# Shaping a nanobody against a Paenibacillus thioesterase

The target is a thioesterase from Paenibacillus, possibly one domain of a larger protein.

Target sequence: MNPQSMDSSWLHIPNPRPDARLRLVCFPYAGGSAAIYRDWPTALSSEIEVVAIQLPGRGSRFLDKPIGDLTGNIEPILAALIPYLEDKPFVLFGHSMGAMLAYESAKRLERTLPGSLKHLFVSAFQAVQLPRTDRERYLLSDKELKEELRRLNGTPEALLQNDELMELYLPTIRMDMQLCDTYAYEECSPLACALTAFGGVADTGISEEDMQAWETQTGEAFELYMLPGDHFFIHSESEQLLQLLSRKLEQILHSSALS

The site spans loops and helices. One target loop carries Gly59, Ser60, Phe62, Leu63 and Asp64, while helices supply Arg38, Ala158, Leu159, Leu165, Leu168, Tyr169 and His235.

The binder is a 122-residue nanobody, numbered sequentially rather than by an antibody scheme.

Starting sequence: EVQLVESGGGLVQPGGSLTLSCAASGFTVSRVITAWYRQAPGKKRELVAGIAPNGKTKYADSVKGRFTISRDNAKNSVYLQMNSLRAEDTAVYYCAAIIYDGSEWGPNDFYWGQGTLVTVSS

All structures and outcomes here come from computation, not from experiment. Each round makes replacements in the parent, the best design so far.

## Round 1

What happens to affinity with serine in place of the binder's Ile33 and asparagine in place of Phe110?

Predicted affinity falls sharply, so the parent stays. Ile33 in CDR1 rests against target Leu63, and Phe110 in CDR3 against target Phe62, Leu165 and Leu168. The variant cannot be placed reliably. Smaller polar groups probably cover these hydrophobic residues poorly, though neither replacement can be blamed alone.

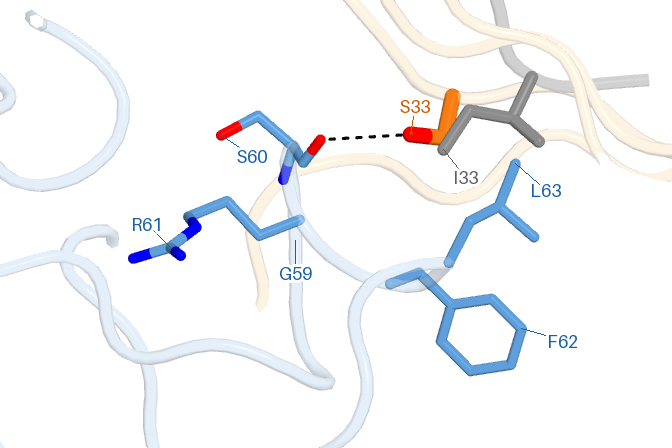
Serine (orange) in place of Ile33 (gray), with target residues Gly59 through Leu63 (blue). Dashes in these pictures mark polar contacts in a single prediction; the text follows the consensus of the predictions, so the two can differ.

## Round 2

How would alanine in place of Gly106 in CDR3 change the interaction?

It likely wouldn't change the modelled interaction, and glycine stays. Gly106 grazes target Gly31, Gly32, Arg58 and Gly59, whereas alanine makes no consistent contact. A new salt bridge between binder Lys44 and target Glu167 brings no evident benefit.

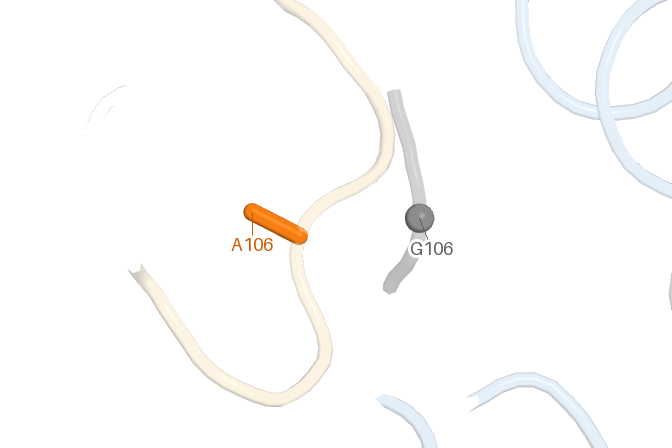
Alanine in place of Gly106, with the parent overlaid on the new pose.

## Round 3

How does arginine in place of Gly102 in CDR3 change binding?

It boosts predicted binding, and this variant becomes the parent. Glycine's backbone hydrogen-bonds to target Arg38, which the new arginine only brushes. Elsewhere, binder Phe110 gains packing against target Tyr169. The benefit may be indirect, since the local contacts do not explain it.

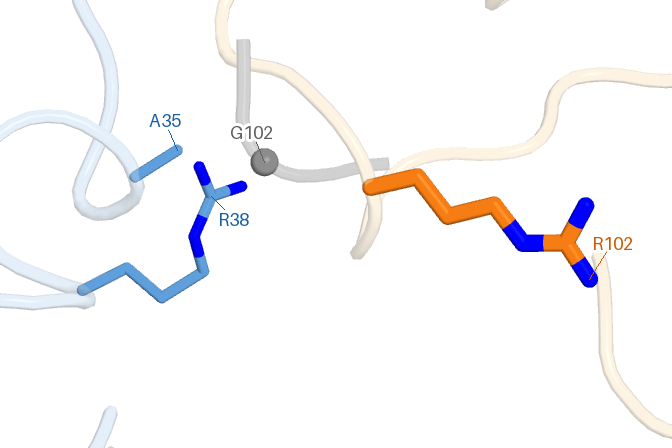
Arginine in place of Gly102, near target Ala35 and Arg38.

## Round 4

Does threonine in place of Ser103 in CDR3 weaken binding?

No, predicted binding looks unaffected, and the parent is kept. Serine lightly touches target Ala35 and Arg38, and threonine adds only a glancing contact with target Ile36. Its extra methyl group seems to find little to pack against.

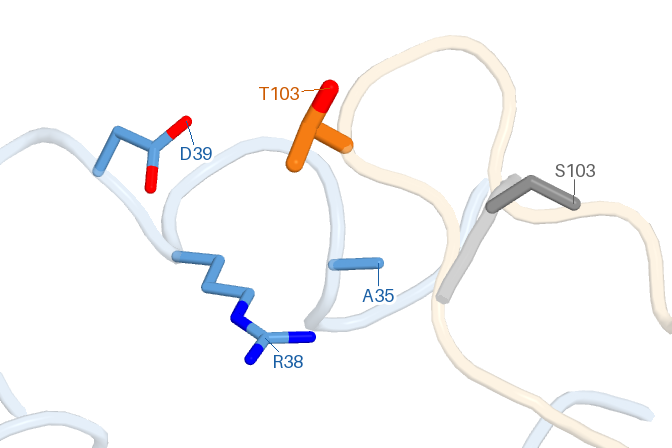
Threonine in place of Ser103, near target Ala35, Arg38 and Asp39, with the parent overlaid on the new pose.

## Round 5

Do tryptophan in place of Asp109 and lysine in place of Phe110, both in CDR3, improve recognition?

No, modelled recognition worsens greatly, and both are dropped. Asp109 only skims target Tyr169, while Phe110 nestles among target Phe62, Leu165, Leu168 and Tyr169. No dependable pose emerges for the variant. Burying a charge in that patch is a plausible cause, but tryptophan may contribute.

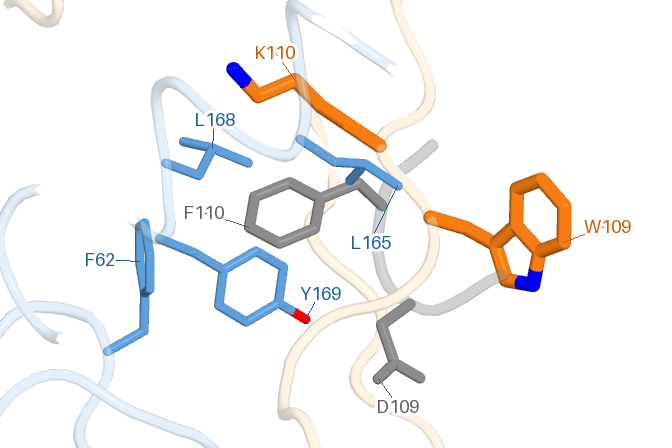
Tryptophan and lysine in place of Asp109 and Phe110, with target Phe62, Leu165, Leu168 and Tyr169.

## Round 6

Is arginine in place of Gly50 in CDR2 a gain, a loss or neutral for binding?

A large predicted loss, so glycine remains. Gly50 lies just within reach of target Leu63, and with arginine the binder's placement becomes uncertain. There may be no room for a long, charged side chain.

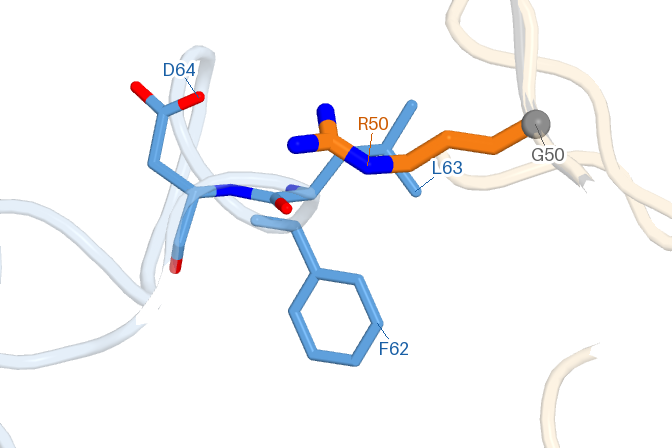
Arginine in place of Gly50, overlaid on the parent's pose beside target Phe62, Leu63 and Asp64.

## Round 7

What happens to affinity with leucine in place of Tyr100 in CDR3?

Computed affinity falls, and tyrosine stays. Tyr100 lies against target Gly59 and Ser60, but leucine keeps only Gly59. Binder Leu47 also loses its packing with target Leu63. A purely nonpolar side chain may suit this polar stretch of loop less well.

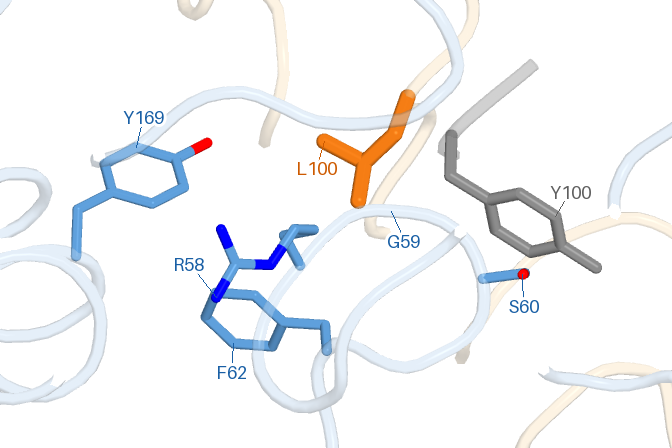
Leucine in place of Tyr100, with target Arg58, Gly59, Ser60, Phe62 and Tyr169.

## Round 8

How would glutamate in place of Gly50 in CDR2 change the interaction?

It is predicted to weaken it severely, leaving the parent unchanged. Glycine sits at the edge of target Leu63, and the glutamate variant has no trustworthy pose. Since both charges fare badly, the likely trouble is bulk or charge burial, whatever the sign.

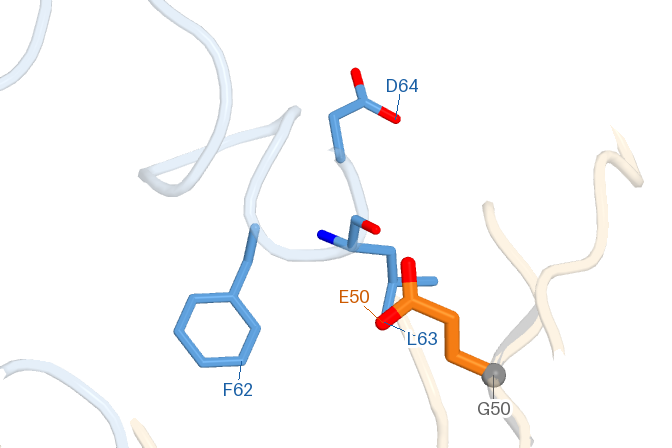
Glutamate in place of Gly50, overlaid on the parent's pose beside target Phe62, Leu63 and Asp64.

## Round 9

Briefly, how does threonine in place of Tyr100 in CDR3 change binding?

It leaves predicted binding about as it is, and is not adopted. Threonine preserves the packing against target Gly59 and Ser60, and binder Trp105 gains a hydrogen bond to the backbone of target Gly31. The ring appears dispensable. What tyrosine and threonine share, and leucine lacks, is a hydroxyl and the Ser60 contact.

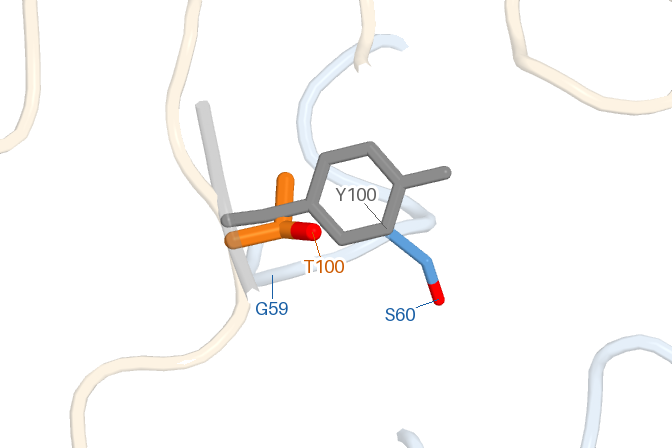
Threonine in place of Tyr100, beside target Gly59 and Ser60.

## Round 10

Do asparagine in place of Ser103 and serine in place of Trp105, both in CDR3, weaken binding?

No, they strengthen predicted binding, and both enter the parent. Asn103, like serine, only grazes target Ala35 and Arg38. Binder position 105 trades packing against target Tyr169 for His235, while binder Glu104 comes near the like-charged target Asp39. Shedding the bulky ring may let CDR3 settle better despite that repulsion, but neither replacement is tested alone.

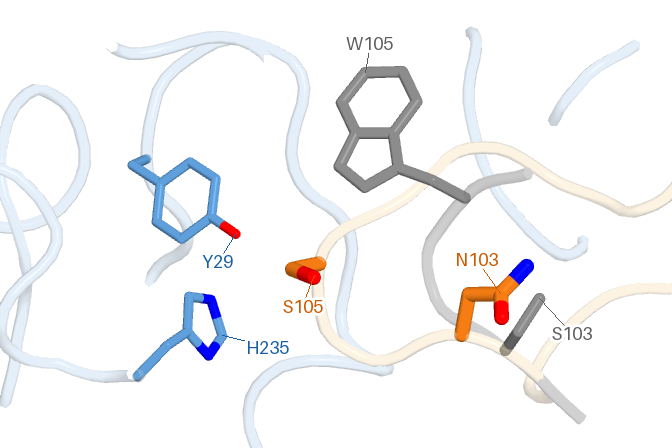
Asparagine and serine in place of Ser103 and Trp105, with target Tyr29 and His235 and the parent overlaid on the new pose.

## Round 11

Does tyrosine in place of Phe110 in CDR3 confer improved recognition?

No, predicted recognition becomes far worse, and phenylalanine stays. Its ring sits among target Phe62, Leu165, Leu168 and Tyr169, and one added hydroxyl leaves the complex without a reliable pose. Together with the asparagine and lysine variants, this suggests a pocket intolerant of polar groups.

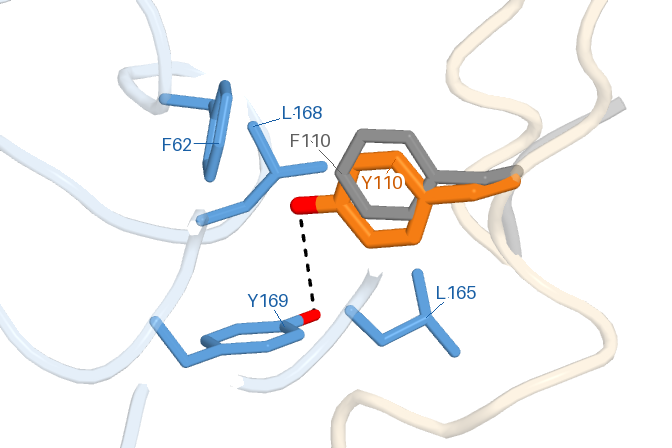
Tyrosine in place of Phe110, with target Phe62, Leu165, Leu168 and Tyr169.

## Round 12

Does asparagine in place of Ile98 in CDR3 count as a gain, a loss or neutral?

A large loss in computed binding, so the parent stands. Ile98 presses against target Phe62, whereas the variant cannot be positioned with confidence. A polar amide is probably a poor substitute for hydrocarbon against that ring.

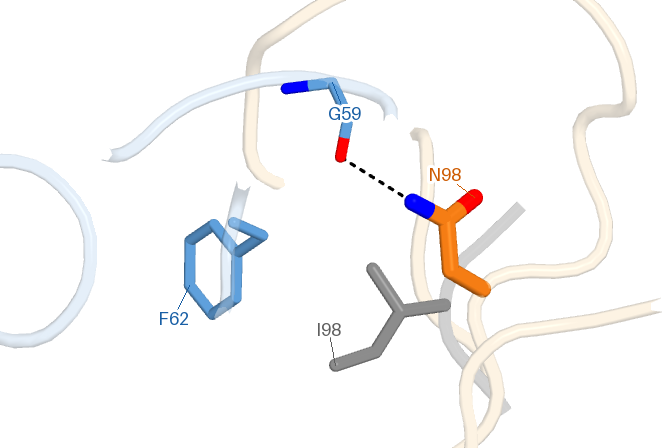
Asparagine in place of Ile98, near target Gly59 and Phe62.

## Round 13

What happens to affinity with leucine in place of Asn108 in CDR3?

Expected affinity falls steeply, and asparagine is retained. Its side chain hydrogen-bonds to target Tyr169 and the backbone of target Gly59. Leucine packs against both, plus target Phe62, but keeps only the bond from its own backbone to Tyr169.

Elsewhere, binder Tyr100 loses target Gly59, and binder Asp101 and Arg102 lose backbone bonds to target Arg38. New hydrogen bonds from binder Glu104 to target Gln54 and Ser60 do not compensate. The amide probably holds CDR3 in register.

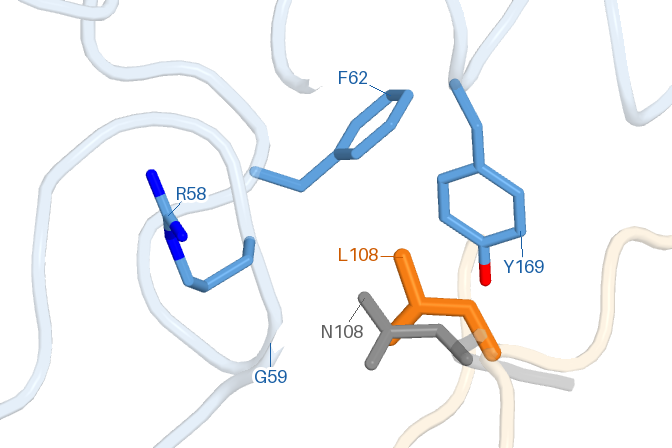
Leucine in place of Asn108, with target Arg58, Gly59, Phe62 and Tyr169.

## Round 14

How would tyrosine in place of Glu104 and tryptophan in place of Ser105, both in CDR3, change the interaction?

They would weaken the modelled interaction, so neither is kept. Tyr104 removes the like-charge pairing with target Asp39 and meets target His235, while position 105 shifts from His235 to target Pro156 and Leu159. However, target Tyr169 loses its bond to the backbone of binder Asn108 and its packing with binder Phe110. The added bulk may displace those anchors.

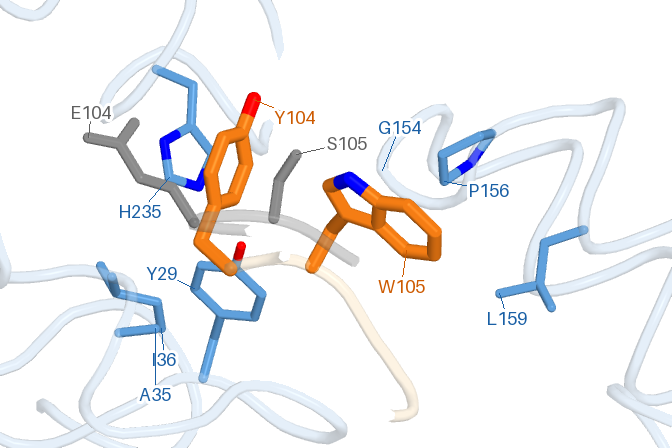
Tyrosine and tryptophan in place of Glu104 and Ser105, with target residues including Pro156, Leu159 and His235.

## Round 15

In short, how does isoleucine in place of Pro107 in CDR3 change binding?

It boosts computed binding and is carried forward. Proline contacts target Leu159 and Tyr169, and isoleucine also reaches target Ala158 and Leu165. Binder Glu104 leaves the vicinity of target Asp39, although binder Arg102 loses its backbone bond to target Arg38 and binder Ser105 its packing with target His235. Broader hydrophobic coverage plausibly outweighs those losses.

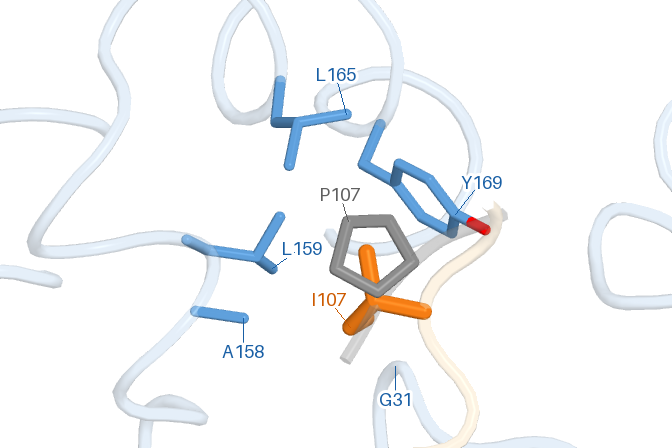
Isoleucine in place of Pro107, with target Gly31, Ala158, Leu159, Leu165 and Tyr169.

## Round 16

Do asparagine in place of Asp101 and methionine in place of Ser105, both in CDR3, weaken binding?

Yes, they are predicted to, and the parent stays. Position 101 keeps its backbone bond to target Arg38. Where Ser105 makes only faint contacts, methionine packs against target Pro156 and His235 and forms a backbone hydrogen bond with target Ser33. Binder Asn108 also gains contact with target Phe62. These additions do not explain the decline, and the two replacements' effects cannot be separated.

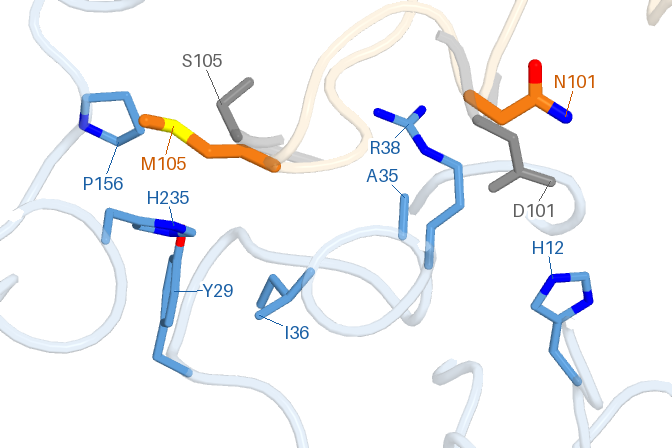
Asparagine and methionine in place of Asp101 and Ser105, with target residues including Arg38, Pro156 and His235.

## What this target wants

The best design comes from round 15. It carries Arg102, Asn103, Ser105 and Ile107, and is predicted to bind far better than the start.

Final sequence: EVQLVESGGGLVQPGGSLTLSCAASGFTVSRVITAWYRQAPGKKRELVAGIAPNGKTKYADSVKGRFTISRDNAKNSVYLQMNSLRAEDTAVYYCAAIIYDRNESGINDFYWGQGTLVTVSS

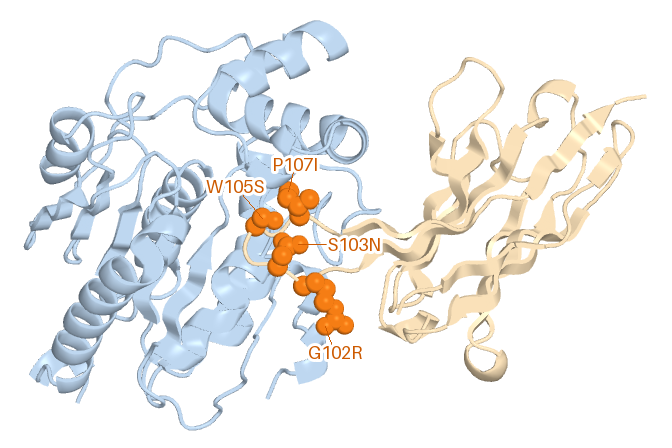
The final complex, with the target pale blue, the binder pale orange and side chains that differ from the start as orange spheres.

The predictions favor a hydrophobic core on the binder: Phe110 against target Phe62, Leu165 and Leu168, Ile98 against Phe62, Ile107 across the patch around Leu159, and probably Ile33 beside Leu63. They also favor a polar anchor, binder Asn108, bonded to target Gly59 and Tyr169. Binder Lys44, Arg45 and Lys56 form salt bridges with target Glu167, Glu164 and Asp64, respectively, though their importance is untested.

Elsewhere on the binder, the models prefer glycine at 50, tyrosine or threonine at 100, and arginine at 102. A small residue looks preferable at 105, but that evidence comes only from paired replacements. They disfavor polar groups at 98 or 110, bulky charged residues at 50, and trading the hydrogen bonds of Asn108 for extra packing.